# Mutating an antibody against a Lightbulbvirus protein

The target was a Lightbulbvirus Gfo/Idh/MocA-like oxidoreductase C-terminal domain-containing protein, possibly just one domain of it.

Target sequence: MIRLNKYYTISSDKNNWILNYEKERFDEVKGKTITSKDEWFFSKLEDALKNFINASIKDVEKGQTILDAINSAHETIKNVKWDK

Starting antibody Fv: VH: EVQLVESGGGLVQPGGSLRLSCAASGFNLRYYEIHWVRQAPGKGLEWVAYIFPEPGMISYADSVKGRFTISADTSKNTAYLQMNSLRAEDTAVYYCARTNTEDVSVKALDYWGQGTLVTVSS VL: DIQMTQSPSSLSASVGDRVTITCRASQSIYSYLAWYQQKPGKAPKLLIYSASSLQSGVPSRFSGSGSGTDFTLTISSLQPEDFATYYCQQGLSFPRTFGQGTKVEIK

Structure prediction before any mutation:
């Protein structure tokens, strides 16, 4: 399992690369804290990483450019310790 | 109680457009996957698209890529399916449904709306 | 894309019968399989998720088994309200795909 950032990890089995998502937040409708989880399965690592980058771009904060968000996501992938 | 209500179906000519709505209640749509599944008359179920608003994930079936756009307005707790360049084979009842992503990813559609009919006919 | 093949396409059965429907995936989907029931003019209803887990409010006569590529839905004692069409669905990858359906009819 390789951690990309606070919310995302990549794992694999013999058939798939798996982009895992986990984020905790307060749900106003239920009046409690929930943990949102999901897993996306890909045959190729590059597709998992593309989806991670796309998700990170959509989280662009006000004042950031789309280019800054792309560069930040790319630096995250570049700094990953792939053997741990 | 969890509910999903589809609207916006109707009769349209080939090449036309429709926008379907999926109004959610009893849960915050932002934190769940919302799927569109269609069923042509007398046929089986066909997955069309999904959106998971919080992480921003979207995927489409190949048969609708480039023609359909899924979106969500979390302030209205509503998902949308914009359908452009409609064809006769798009004629179906369109259901919206959700996947439970709370604490686990179940990967199944636990609540469904009652559907809205789209007829594409010349 | 992962193809899902159901068998049989239709069957006739009497109230009280044990009914078995199978679903085969074109590649391993582990246990990411759901079963749905659909009655004419109604939306599908989730019966089984994760291959064998019973959805809340579903009668215990419904059960699911299998993993990998071969899955089974069993109705231990068929009831009048169980005459419907049943679908399996893989939840492993996108696009999500359904089996073609199995229509269970009264004999």
């Amino acid at each position: 399992m390789i951690r990309l950032n606070k919310y995302y990890t990549i794992s694999s089995d013999k058939n798939n690369w798996i982009l895992n998502y986990e984020k905790e937040r307060f749900d106003e409708v239920k009046g409690k804290t929930i943990t949102s989880k999901d897993e996306w399965f890909f045959s190729k690592l590059e597709d998992a990483l593309k989806n991670f980058i796309n998700a990170s771009i959509k989280d662009v904060e006000k004042g950031q450019t789309i280019l800054d968000a792309i560069n930040s996501a790319h630096e995250t992938i570049k700094n990953v310790k792939w053997d741990k | 109680e969890v509910q999903l209500v589809e609207s916006g179906g109707g009769l349209v000519q080939p090449g036309g457009s429709l926008r379907l709505s999926c109004a959610a209640s009893g849960f915050n749509l932002r934190y769940y996957e919302i799927h569109w599944v269609r069923q042509a008359p007398g046929k089986g179920l066909e997955w069309v698209a999904y959106i998971f608003p919080e992480p921003g994930m979207i995927s489409y079936a190949d048969s609708v890529k480039g023609r359909f756009t899924i979106s969500a307005d979390t302030s209205k707790n509503t998902a949308y399916l914009q359908m452009n360049s409609l064809r006769a084979e798009d004629t179906a009842v369109y259901y919206c449904a959700r996947t439970n992503t709370e604490d686990v990813s179940v990967k199944a559609l636990d609540y469904w709306g009652q559907g809205t009919l789209v007829t594409v006919s010349s | 894309d992962i193809q899902m093949t159901q068998s049989p396409s239709s069957l006739s059965a009497s109230v009280g019968d044990r009914v078995t429907i199978t679903c085969r995936a074109s590649q391993s989907i582990y246990s990411y399989l759901a079963w749905y029931q659909q009655k004419p003019g109604k939306a599908p209803k989730l019966l089984i998720y994760s291959a064998s887990s019973l959805q809340s409010g579903v009668p215990s006569r419904f059960s699911g088994s299998g993993s990998g590529t071969d899955f089974t839905l069993t109705i231990s004692s068929l009831q009048p309200e169980d005459f419907a069409t049943y679908y399996c669905q893989q939840g492993l990858s996108f696009p999500r795909t359904f089996g073609q359906g199995t229509k269970v009819e009264i004999k």

The site lay mostly on the target's strands, where aromatic Tyr21, Trp40 and Phe41 sat among charged residues such as Lys23, Arg25, Asp38 and Glu39. A helix bearing Asn51, Ala55 and Lys58 bordered it. The heavy chain covered most of this surface, while the light chain met the target around Phe41.

All structures and binding changes described here were computed, and none was checked by experiment. Each candidate was made from, and compared with, the best design so far, called the reference. Numbering runs sequentially along each chain.

## 1. Heavy-chain Pro55Val

Pro55, in CDR-H2, packed against the target's Tyr21. With valine there, the modelled interaction got stronger, and this candidate became the reference.

Val55 kept that packing, and neighboring heavy-chain Glu54 gained a hydrogen bond to the same tyrosine, although CDR-H3 loosened some contacts. Removing proline's ring may have let the loop settle while keeping a compact nonpolar side chain.

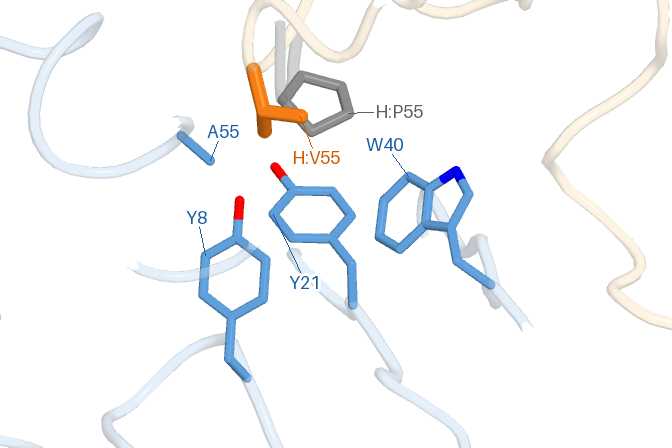
Heavy-chain Pro55Val near target Tyr21 and Trp40, with the old side chain gray, the new one orange and target residues blue. Only one of the repeated predictions is pictured each time, with dashes for its possible hydrogen bonds; the text counts only contacts that most of the models share.

## 2. Heavy-chain Met57Gln

Met57, also in CDR-H2, rested on the target's Trp40 and Asn51. Predicted binding was weaker with glutamine, so methionine stayed.

Gln57 still lay against Trp40 and now hydrogen-bonded to Asn51. That bond probably did not repay the cost of taking a polar amide out of water.

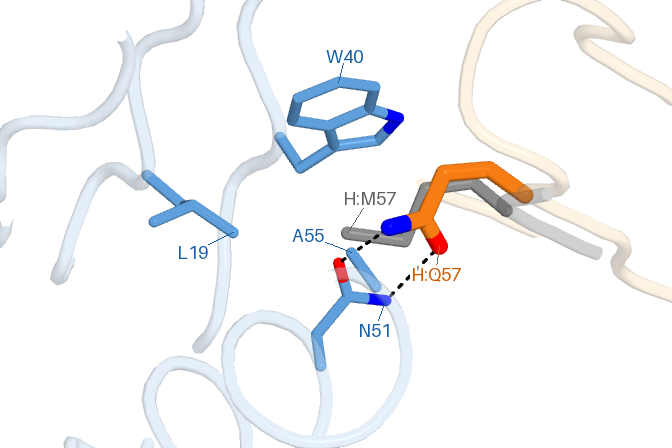
Heavy-chain Met57Gln among target Leu19, Trp40, Asn51 and Ala55.

## 3. Heavy-chain Val55Ile and Glu102Asn

Val55 touched the target's Tyr21. Glu102, in CDR-H3, formed a salt bridge with target Lys30 and packed on Ile34, close to the like-charged Asp27. The pair was predicted to be severely damaging and was dropped.

The antibody could no longer be placed reliably on the target. Crowding by isoleucine or loss of the salt bridge could be responsible, but neither mutation was tested alone.

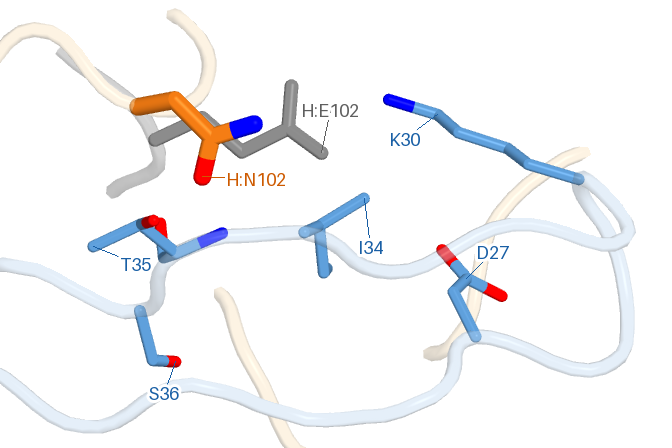
Heavy-chain Glu102Asn near target Asp27, Lys30 and Ile34.

## 4. Heavy-chain Glu54Asp

Glu54, in CDR-H2, hydrogen-bonded to the target's Tyr21, packed against Tyr21 and Arg25, and formed salt bridges with Lys23 and Arg25. The calculation favored aspartate, which was carried forward.

Asp54 retained the Tyr21 bond and the Lys23 bridge, while target Arg25 now hydrogen-bonded to heavy-chain Tyr32. A shorter acid has less freedom to lose on binding, which may have outweighed the contacts it gave up.

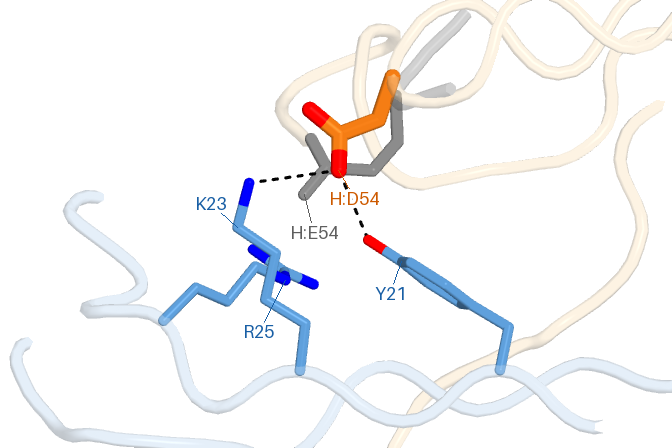
Heavy-chain Glu54Asp beside target Tyr21, Lys23 and Arg25.

## 5. Heavy-chain Tyr50Met and Asp103Pro

Tyr50, in CDR-H2, hydrogen-bonded to the target's Trp40. Asp103, in CDR-H3, bonded to the backbone of target Thr35 in this reference, including a backbone-to-backbone link. The double mutant was a far poorer predicted binder and was set aside.

No dependable binding geometry emerged. Methionine lacks tyrosine's hydroxyl, and proline has neither a carboxylate nor a backbone NH, so either mutation could have broken useful hydrogen bonds.

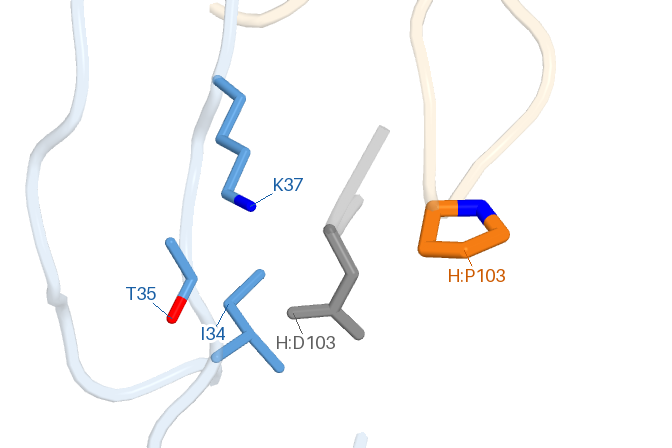
Heavy-chain Asp103Pro near target Ile34, Thr35 and Lys37.

## 6. Heavy-chain Asp54Glu and Met57Ile

Asp54 engaged the target's Tyr21 and Lys23, while Met57 lay on its Trp40 and Asn51. The modelled interaction got much weaker, and neither mutation was kept.

Glu54 held Tyr21 but lost the Lys23 salt bridge. Ile57 stayed on Trp40 and touched Ala55 instead of Asn51. Candidate 4 suggested that restoring glutamate cost something, but isoleucine's share remained uncertain.

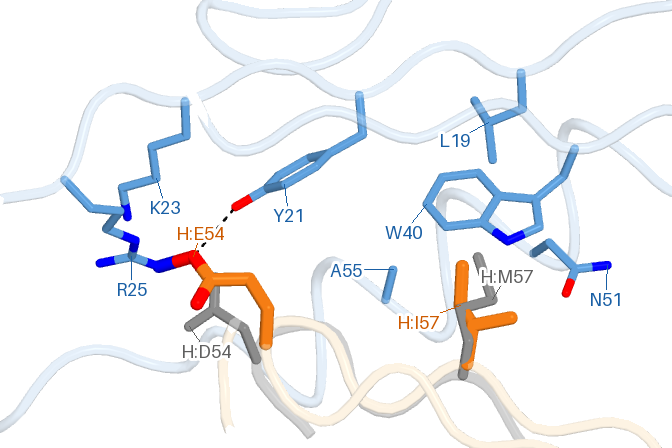
Heavy-chain Asp54Glu and Met57Ile with target Tyr21, Lys23, Arg25, Trp40, Asn51 and Ala55.

## 7. Heavy-chain Tyr32Arg

Tyr32, in CDR-H1, hydrogen-bonded to the target's Arg25. Arginine was strongly disfavored by the calculation, leaving the reference unchanged.

The model gave no trustworthy arrangement of the complex. Plausibly, the mutation both removed a useful aromatic residue and brought positive charge toward Arg25.

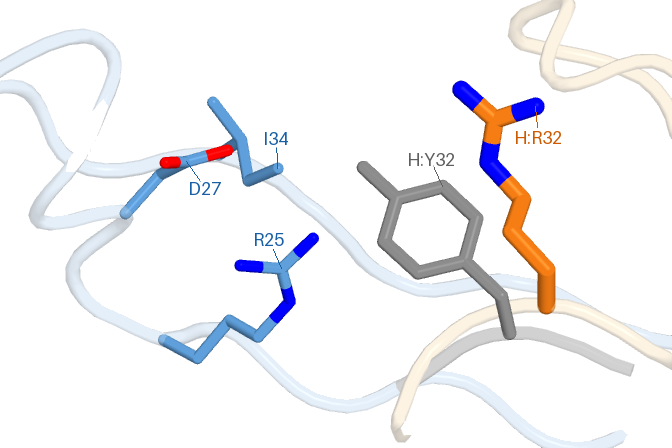
Heavy-chain Tyr32Arg near target Arg25, Asp27 and Ile34.

## 8. Heavy-chain Phe52Leu

Phe52, in CDR-H2, nestled against the target's Tyr21, Asp38 and Trp40. Predicted binding was much weaker with leucine, so phenylalanine remained.

The antibody's position on the target became uncertain. Leucine is hydrophobic too, but it probably could not replace a broad, flat ring between two aromatic neighbors.

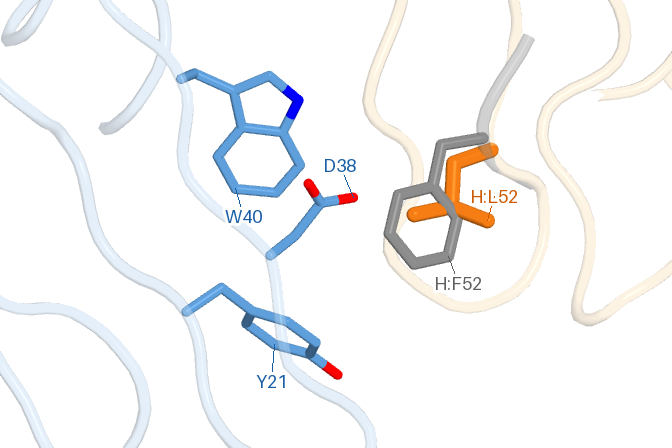
Heavy-chain Phe52Leu among target Tyr21, Asp38 and Trp40.

## 9. Heavy-chain Tyr32Ile

This mutation again replaced the tyrosine that bonded to the target's Arg25. It was predicted to be damaging and was not adopted.

Ile32 made no lasting contact with the target. Heavy-chain Val104 gained packing on target Lys37 and Asp38, but heavy-chain Val55 lost contact with target Trp40. Both replacements at position 32 suggested that tyrosine's ring or hydroxyl was useful, with added positive charge perhaps a further penalty.

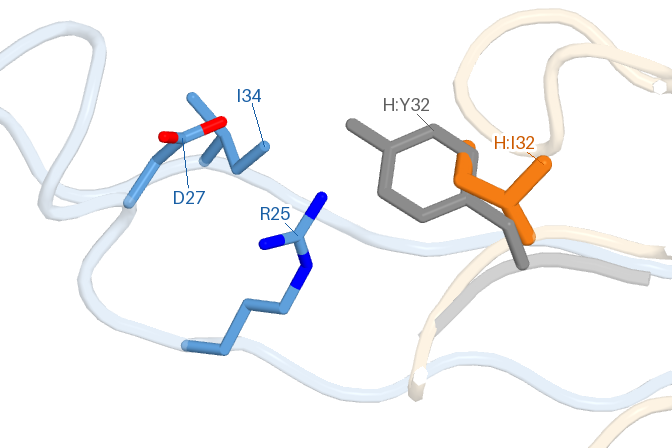
Heavy-chain Tyr32Ile near target Arg25, Asp27 and Ile34.

## 10. Heavy-chain Asp103Phe

Asp103 tied CDR-H3 to the backbone of the target's Thr35. Phenylalanine made a much poorer predicted binder and was discarded.

Phe103 only grazed target Lys30, and the Thr35 bonds disappeared, as did the bridge from heavy-chain Asp54 to target Lys23. An exposed strand backbone probably suited a small polar partner better than a bulky ring.

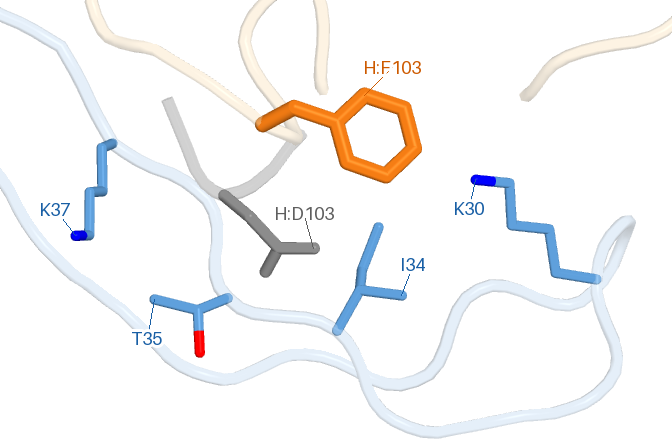
Heavy-chain Asp103Phe near target Lys30, Ile34, Thr35 and Lys37.

## 11. Heavy-chain Val104Glu

Val104, in CDR-H3, made only light contact with the target's Lys37. The calculation strongly disfavored glutamate, and valine was retained.

Glu104 packed against Lys37 without forming a salt bridge and came close to target Glu39. Repulsion between the acids was a likely cause, and heavy-chain Phe52 and Val55 also lost some packing.

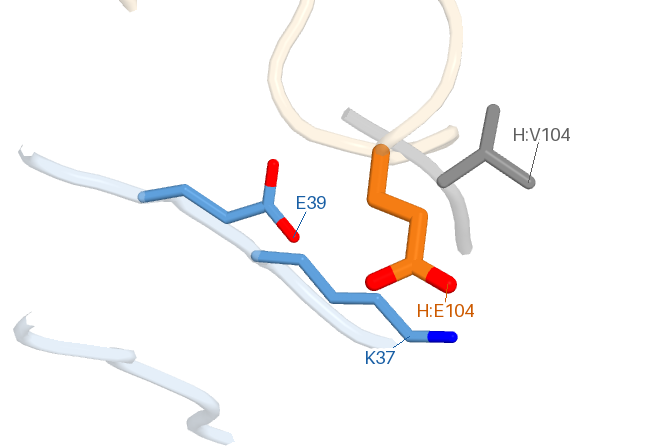
Heavy-chain Val104Glu beside target Lys37 and Glu39.

## 12. Heavy-chain Glu33Asn and Gly56Asp

Glu33, in CDR-H1, pressed against the target's Asp38, which carried the same charge. Gly56, in CDR-H2, just brushed target Lys58. Together the mutations were predicted to be advantageous, and both entered the reference.

Asn33 hydrogen-bonded to Asp38, while Asp56 met Lys58 with a salt bridge, packing and a backbone hydrogen bond. The bond from heavy-chain Tyr32 to target Arg25 and the bridge from heavy-chain Asp54 to target Lys23 were lost. Relieved repulsion and the new charge pair could each have helped, but their contributions were not separated.

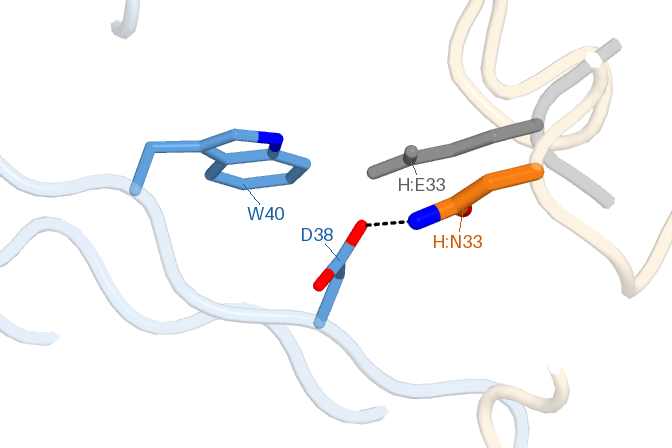
Heavy-chain Glu33Asn near target Asp38 and Trp40.

## 13. Heavy-chain Met57Leu

Met57 still spanned the target's Trp40 and Asn51. With leucine, the modelled interaction got far weaker, so the reference stood.

Leu57 kept Trp40 but no longer reached Asn51. Taken with the glutamine and isoleucine candidates, this suggested that the position needed a side chain that was long, unbranched and nonpolar.

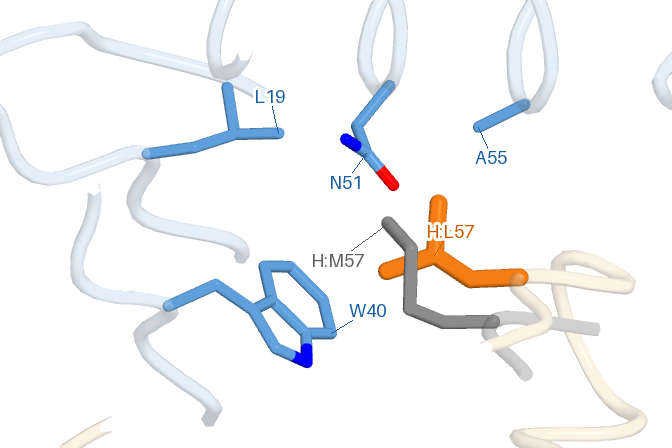
Heavy-chain Met57Leu among target Leu19, Trp40, Asn51 and Ala55.

## 14. Heavy-chain Arg30Glu

Arg30, in CDR-H1, sat near another positive residue, the target's Arg25. Reversing its charge was predicted to be highly damaging, and arginine stayed.

Glu30 scarcely touched Arg25 and formed no salt bridge. Heavy-chain Tyr31, Phe52 and Asp54 lost contacts with target Ser36 or Lys37. Arg30 may have supported the surrounding loops, since its own target contact did not explain the result.

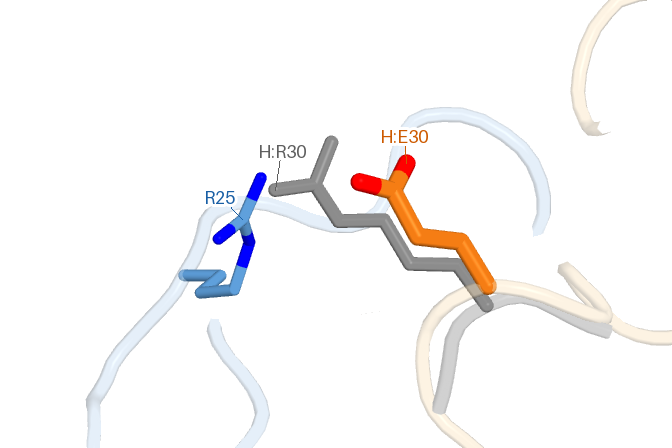
Heavy-chain Arg30Glu near target Arg25.

## 15. Light-chain Ser53Thr

Ser53, in CDR-L2, had no consistent contact with the target. Threonine was predicted to be tolerated, with binding about unchanged, and the reference was kept.

Thr53 also stayed clear of the target, so its extra methyl group probably had nothing to engage.

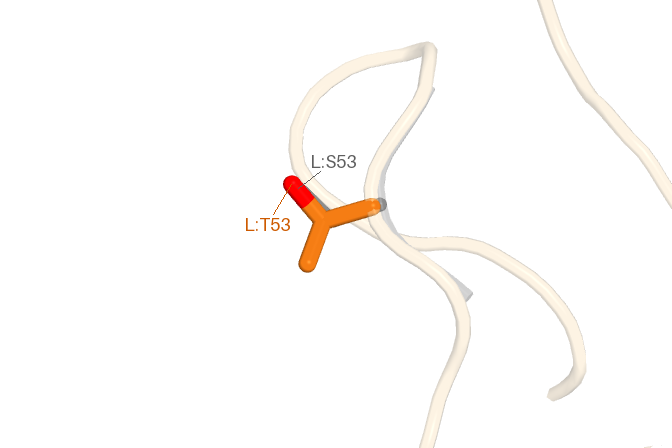
Light-chain Ser53Thr, with no target residue near enough to be drawn.

## The resulting antibody

Candidate 12 was the best overall, carrying heavy-chain Glu33Asn, Glu54Asp, Pro55Val and Gly56Asp. Its predicted binding was far stronger than that of the starting antibody, although confidence in the modelled interface was only moderate.

Final sequence: VH: EVQLVESGGGLVQPGGSLRLSCAASGFNLRYYNIHWVRQAPGKGLEWVAYIFPDVDMISYADSVKGRFTISADTSKNTAYLQMNSLRAEDTAVYYCARTNTEDVSVKALDYWGQGTLVTVSS VL: DIQMTQSPSSLSASVGDRVTITCRASQSIYSYLAWYQQKPGKAPKLLIYSASSLQSGVPSRFSGSGSGTDFTLTISSLQPEDFATYYCQQGLSFPRTFGQGTKVEIK

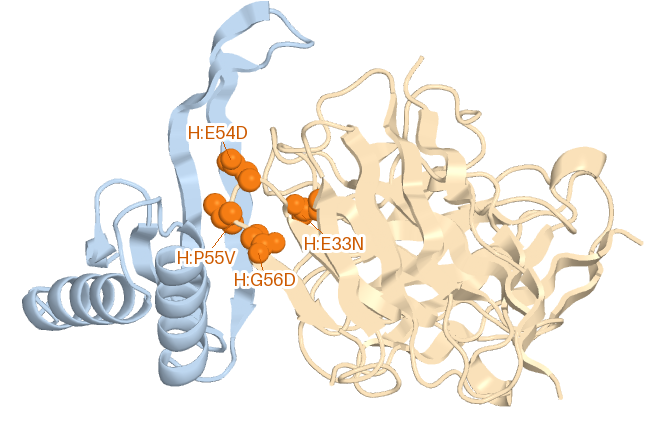
The whole final complex, with the target pale blue, the antibody pale orange and side chains that differ from the start as orange spheres.

## What the predictions favor for this target

Around target Tyr21 and Trp40, the predictions favored closely fitted nonpolar heavy-chain residues: aromatic Phe52, compact Val55 and flexible Met57. Beside them, a short acid was preferred at position 54. In the final model it bonded to target Tyr21, Ser36 and Arg25. The pairing of neutral Asn33 facing target Asp38 with acidic Asp56 facing target Lys58 was also favored.

Heavy-chain Arg30, Tyr32, Asp103 and Val104 were each preferred to the replacements tried, even though Tyr32 and Asp103 showed no steady target contact in the final model. Heavy-chain Tyr31, Tyr50, Glu102 and Lys107 and light-chain Tyr30, Tyr32 and Leu92 also supported the modelled interface, but none was mutated alone.

The predictions argued against losing the heavy-chain rings at 32 and 52, making 57 branched or polar, putting a bulky ring at 103, or placing an acid at 104 beside target Glu39. Matching charges was favored only in some settings: an acid at heavy-chain 30 was disfavored despite the nearby target Arg25.